Biochemist: How does a binder grip a site where phenylalanines lie among many acidic side chains? It has to cover greasy surface while accommodating negative charge. The target is a SiaC family regulatory phosphoprotein domain-containing protein from Pseudomonas.

Target sequence: MDNFYIEATATSPEVDFRFDQHLLSMKGESYPENAAAFYAPIVQQLRAFLDAKEGVTITANIALAYFNSSSTKMLFSIFDALDQSAAAGNRIEVNWYYEEEDETIFEFGEELKADFTSIIFNDHPVTT

Starting 70-residue minibinder: MTPQEQLEAEIRAEYEAYKSAVEQGLITDVETFREVIHALFRGIRDSEDDELMEKLFDLIQILAAMVRSN

In silico complex, binder last:
């Protein structure tokens, strides 16, 4: 399947799914007007890729400087797909990047870590 | 009351209680609140109610405010 790319905007993150390298990336800020519409193709592509893989290592780098409440549901869908893939026998390594001073992003990462236990979840505090 | 309505009522109650504690400058038990939030997330894990997820994220923002107040 082809690599999948969405250019960042002021209100939506860059999405860079390099499926041929098993390297997934999302970075920027996420407060799109319609979170479901923005994330629907992302979740669809991710699930199609993960369902076709067995016994591989996949790395996901998530660096969201900000996200709103409506985006959190979509992040749960993304992490659910990653977790199901990990439970099915893939090695899923997630790198969660957050500004060290941003307690909200850190705490949401802790909720993801607690709810999705099959993935390897790595916290990466970043200073400014 | 349905299980979904009961869960929403619980989330709203926790939101008001902890928001009030932060506004009054009361530093409450952050670890206990974190555990409450974990339990609420587990309760809505299979829910398709997007409003519950948004309210639960509001509780995370209150938790973060409590931590920053320290």
């Amino acid at each position: 399947m082809d690599n999948f790319y969405i250019e960042a905007t002021a209100t939506s993150p860059e999405v860079d799914f390099r499926f041929d390298q098993h390297l997934l990336s999302m970075k920027g800020e996420s407060y799109p007007e319609n979170a479901a519409a923005f994330y629907a193709p992302i979740v669809q592509q991710l699930r199609a890729f993960l369902d076709a893989k067995e016994g591989v290592t996949i790395t996901a780098n998530i660096a969201l400087a900000y996200f709103n409440s409506s985006s959190t549901k979509m992040l749960f869908s993304i992490f659910d797909a990653l977790d199901q893939s990990a439970a099915a026998g893939n090695r899923i390594e997630v790198n969660w990047y957050y500004e060290e001073e941003d307690e909200t992003i850190f705490e949401f990462g802790e909720e993801l870590k607690a709810d999705f236990t099959s993935i390897i979840f790595n916290d990466h505090p970043v200073t400014t | 009351m349905t299980p979904q309505e009961q869960l929403e009522a619980e989330i709203r109650a926790e939101y008001e209680a902890y928001k009030s504690a932060v506004e009054q400058g009361l530093i409450t038990d952050v670890e206990t609140f974190r555990e409450v939030i974990h339990a609420l997330f587990r309760g809505i894990r299979d829910s398709e109610d997007d409003e519950l997820m948004e309210k639960l994220f509001d509780l995370i923002q209150i938790l973060a405010a409590m931590v920053r107040s320290n």

Structural biologist: Binder helices 2 and 3 face the site. Every structure and outcome here comes from computation, with nothing measured. Each step alters the template, the best binder so far, and residues are the binder's unless I assign them to the target.

Biochemist: What does E54Y+L63A+A64P do?

Structural biologist: The modelled interaction gets weaker. In helix 3, Glu54, Leu63 and Ala64 meet target Ser69, Glu107 and Glu103, respectively. The variant cannot be placed reliably. Proline may disrupt the helix, but its effect isn't isolated.

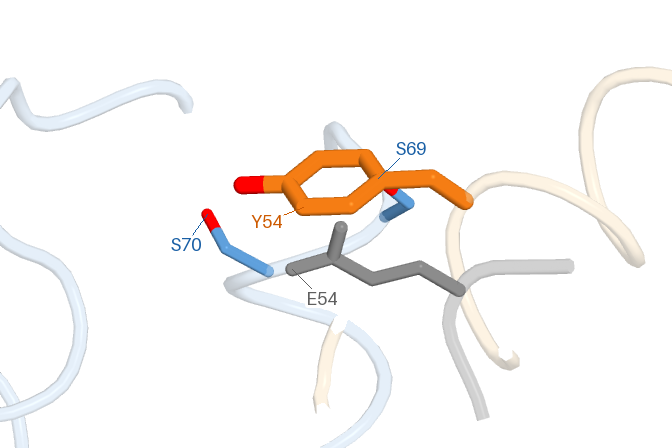
E54Y beside target Ser69 and Ser70, with the old side chain gray, the new orange and target residues blue. These views use one predicted model apiece and draw its polar contacts as dashes; the text goes by what most predictions agree on, which may be fewer bonds.

Biochemist: And F41Y?

Structural biologist: It is predicted to be deleterious. Phe41 in helix 2 rests against target Phe76 and Glu111. Tyrosine leaves the pose uncertain, perhaps because its hydroxyl is costly to bury.

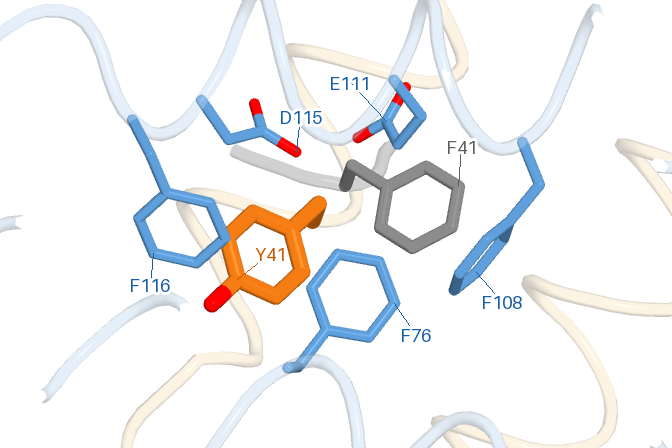
F41Y with target Phe76, Phe108 and Glu111.

Biochemist: What about V67E?

Structural biologist: The modelled interaction weakens. Val67 in helix 3 touches target Glu103, so glutamate could bring like charges together, though no dependable pose shows this.

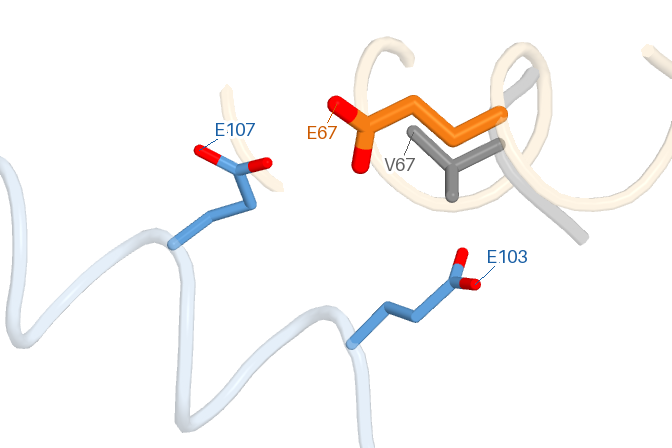
V67E with target Glu103 and Glu107.

Biochemist: How does L63N fare?

Structural biologist: This substitution is predicted to be deleterious. Leu63 lies against target Glu107, and shorter, polar asparagine may cover that side chain's carbons poorly. Its own placement is unresolved.

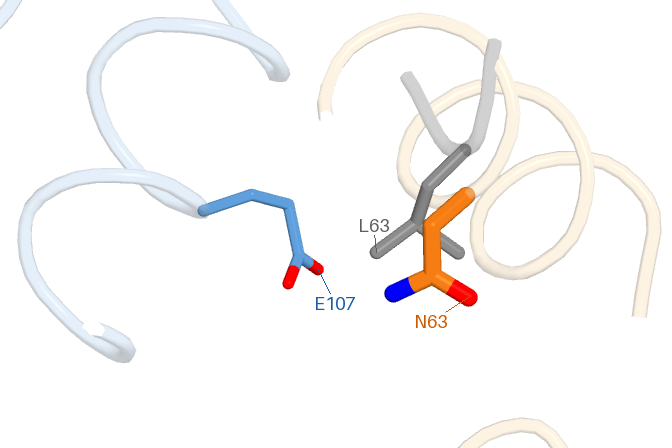
L63N beside target Glu107.

Biochemist: And A21G+N70Q?

Structural biologist: The modelled interaction gets stronger, and this becomes the template. Neither position, 21 in helix 1 or 70 at the tail, holds a steady target contact before or after, so contacts don't explain the gain.

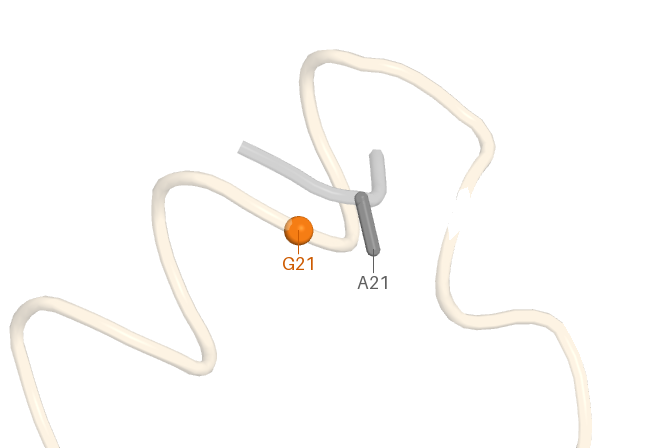
A21G, with the old binder overlaid on the new pose.

Biochemist: What comes of F33Q+R34K+R45K?

Structural biologist: A much weaker modelled interaction, with no trustworthy pose. In the template's helix 2, Arg34 forms a salt bridge with target Glu107, while Phe33 has no steady target partner. Arg45 pairs with target Asp80, hydrogen-bonds to the target's Asp115 backbone and leans on target Phe116. Lysine keeps the charge but lacks arginine's flat, multi-donor tip, which may matter.

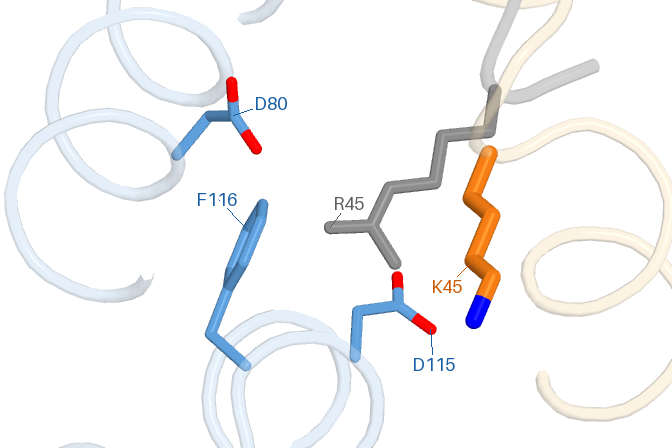
R45K with target Asp80, Asp115 and Phe116.

Biochemist: And R12L+Y18I+R45K?

Structural biologist: That is predicted to be deleterious. Positions 12 and 18 in helix 1 stay off the interface. Lys45 only grazes target Asp115, losing arginine's salt bridge, hydrogen bond and aromatic contact. That is a plausible cause, though the other substitutions may contribute.

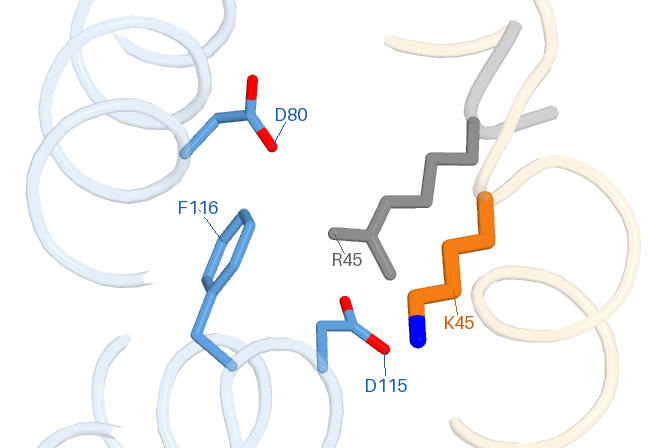
R45K near target Asp80, Asp115 and Phe116.

Biochemist: What about R42F+E48K+A64L?

Structural biologist: The modelled interaction gets far weaker. Arg42 in helix 2 brushes target Asp115, loop residue Glu48 brushes target Lys73, and Ala64 sits against target Glu103 and Thr104. Lost charge complementarity or crowding by leucine could explain it, but the variant's pose is uncertain.

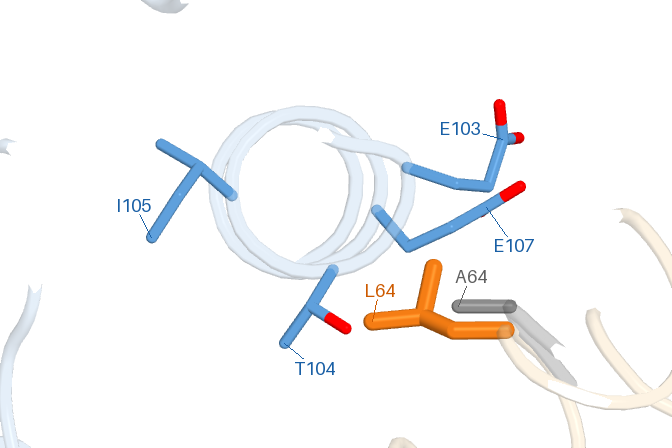
A64L overlaid on the earlier pose, with target Glu103, Thr104 and Glu107.

Biochemist: What does D46E do?

Structural biologist: It is predicted to be deleterious. Neither side chain at this helix 2 position steadily contacts the target. Elsewhere, target Phe108 trades binder Phe57 for Phe41, and binder Ile37 gains target Glu111. These shifts offer no clear explanation.

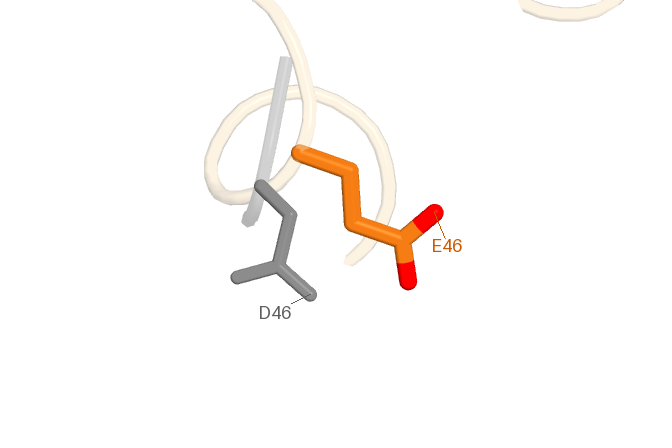
D46E, with no target residue near enough to draw.

Biochemist: And E54K+F57L+A64F?

Structural biologist: The set is predicted to be strongly deleterious, and gives no reliable pose. Glu54 touches target Ser69, while Phe57 in helix 3 spans target Phe67, Ser69, Thr72, Thr104 and Phe108. Leucine may underfill that space, and phenylalanine may overfill Ala64's.

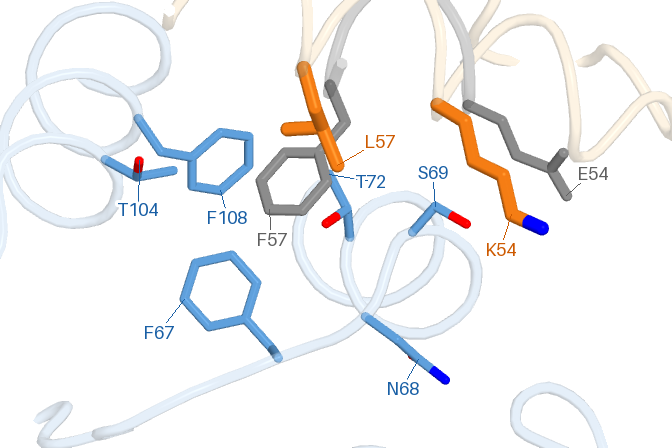
F57L and E54K with target Phe67, Ser69, Thr72, Thr104 and Phe108.

Biochemist: How about I37V+I60H?

Structural biologist: The modelled interaction becomes much weaker. Ile37 in helix 2 just reaches target Glu111, and Ile60 in helix 3 covers target Thr104, Glu107 and Phe108. The new contacts are unresolved, but polar histidine may suit that patch poorly.

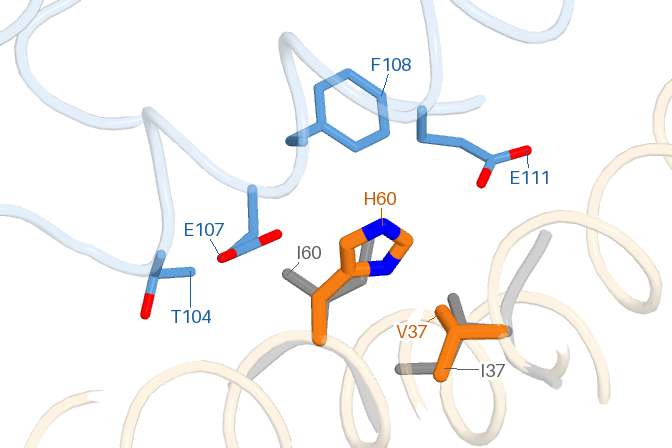
I60H and I37V with target Thr104, Glu107, Phe108 and Glu111.

Biochemist: And R12L alone?

Structural biologist: It is predicted to be neutral, so the template stays. Neither residue engages the target steadily. This suggests that Y18I or R45K lay behind the earlier loss.

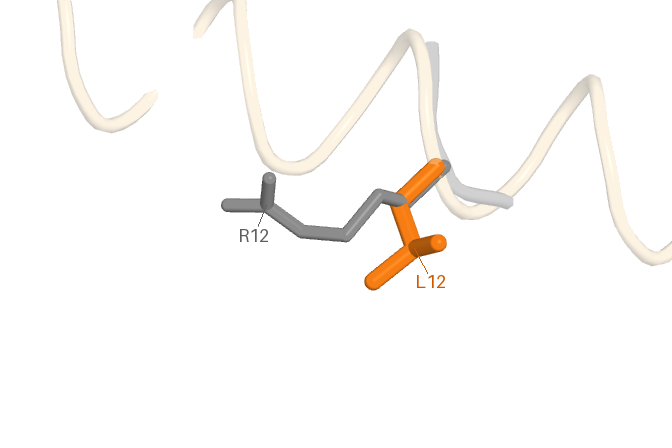
R12L, with no target residue near enough to draw.

Biochemist: What about E8D+R12L+D46E?

Structural biologist: The modelled interaction gets much stronger, and all three enter the template. Positions 8 and 12 in helix 1 remain off the interface, while Glu46 now grazes target Lys73. The pose shifts: Ile37 and Phe41 gain target Glu107, and Phe41 also reaches target Thr72. Meanwhile His38 leaves target Ala114, Glu54 leaves target Ser69, and Asp50 loses its salt bridge to target Lys73.

Since R12L alone is predicted to be neutral and D46E deleterious, the gain may come from E8D or from the combination reseating the binder. No variant separates these possibilities.

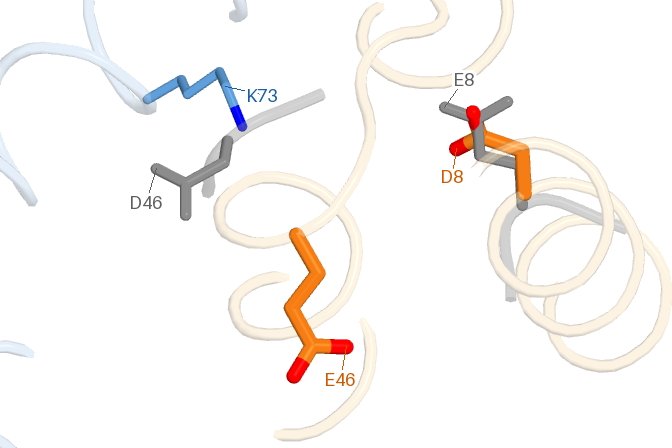
D46E and E8D with target Lys73, the old binder overlaid on the new pose.

Biochemist: And F41E+I44V+R68F?

Structural biologist: This step is predicted to be strongly deleterious. Phe41 now nestles among target Thr72, Phe76, Glu107, Phe108 and Glu111. Ile44 in helix 2 meets target Thr72 and Lys73. Arg68 in helix 3 hydrogen-bonds to the target's Glu100 backbone and touches its Glu101 and Glu103. The variant has no convincing pose. Burying a carboxylate among acids while removing a positive charge is probably costly.

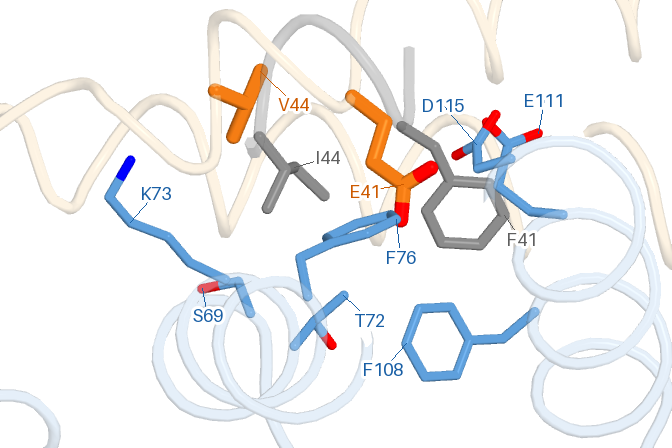
F41E and I44V overlaid on the earlier pose, with target Thr72, Lys73, Phe76, Phe108 and Glu111.

Biochemist: How does G43A fare?

Structural biologist: It is predicted to be beneficial and joins the template. Neither residue steadily touches the target, but alanine may stabilize helix 2. Arg34 adds packing against target Glu107, and His38 gains a hydrogen bond to it and a contact with target Glu110. In exchange, Phe41 leaves target Phe76, Gln61 leaves target Thr104, and Arg68 loses its bond to the target backbone.

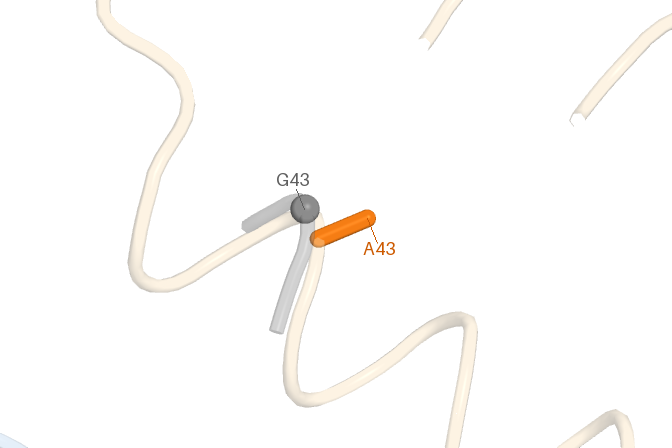
G43A, with no target residue near enough to draw.

Biochemist: And R34K+A64R?

Structural biologist: The modelled interaction gets far weaker, leaving the pose in doubt. Lysine may not reproduce Arg34's salt bridge with target Glu107. Arginine, despite its complementary charge, may be too large for Ala64's place against target Glu103 and Thr104.

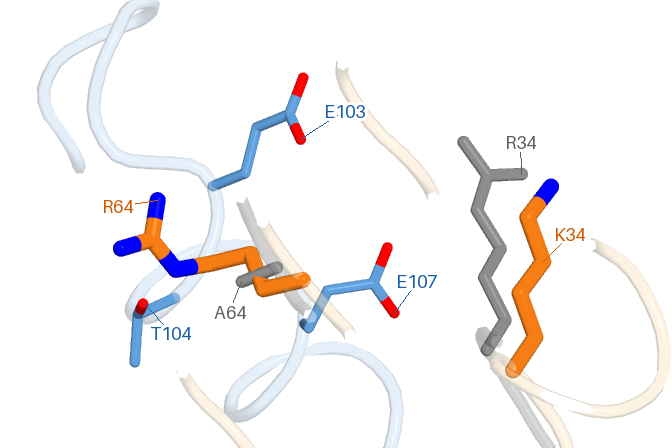
A64R and R34K with target Glu103, Thr104 and Glu107.

Biochemist: What about R34K+H38E+A64G?

Structural biologist: Together they are predicted to be strongly deleterious. Lys34 still touches target Glu107 but forms no salt bridge. In helix 2, His38's hydrogen bonds give way to a carboxylate close to target Glu107, Glu110 and Glu111, which probably repel it. Gly64 only skims target Glu103 and Thr104, and binder Ile60 replaces Phe57 against that threonine. No single substitution can take the blame.

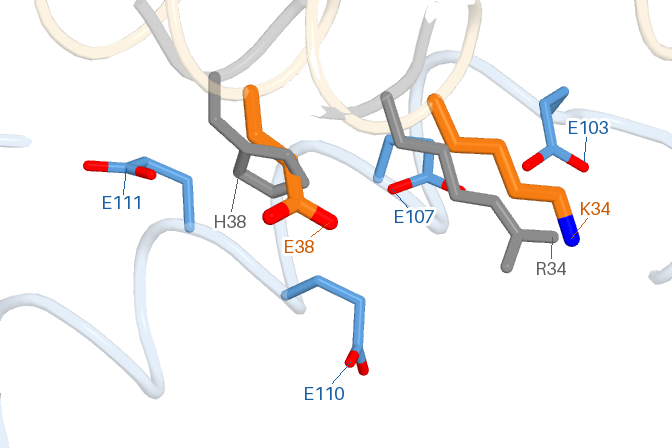
H38E and R34K with target Glu103, Glu107, Glu110 and Glu111.

Biochemist: Which design is best overall?

Structural biologist: The one carrying E8D+R12L+A21G+G43A+D46E+N70Q. Its modelled interaction is much stronger than the starting design's, and its interface is confidently predicted.

Its sequence: MTPQEQLDAEILAEYEAYKSGVEQGLITDVETFREVIHALFRAIRESEDDELMEKLFDLIQILAAMVRSQ

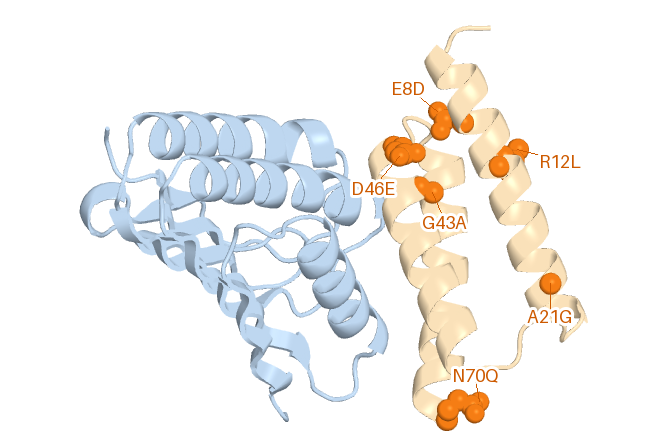
The final complex, target pale blue and binder pale orange, with side chains that differ from the start as orange spheres.

Biochemist: So what does this target want from a binder?

Structural biologist: The predictions favor a hydrophobic centre, with Phe41 against target Thr72 and Phe108, Phe57 against target Ser69 and Thr104, and isoleucines at 37 and 44. Around it they favor complementary polar groups: arginines at 34, 42 and 45 for target Glu107, Glu111 and Asp80, His38 for hydrogen bonds, and Glu48 for target Lys73. Beside target Glu103, they prefer compact, nonpolar Ala64 and Val67.

They disfavor tyrosine at 41, asparagine at 63 and glutamate at 67. Acids at 38 or 41, lysine at 34 or 45 and bulk at 64 also look unfavorable, though only combined substitutions support that. The predicted gains all come from positions with little or no target contact, which favors keeping the contact residues and varying the scaffold that presents them.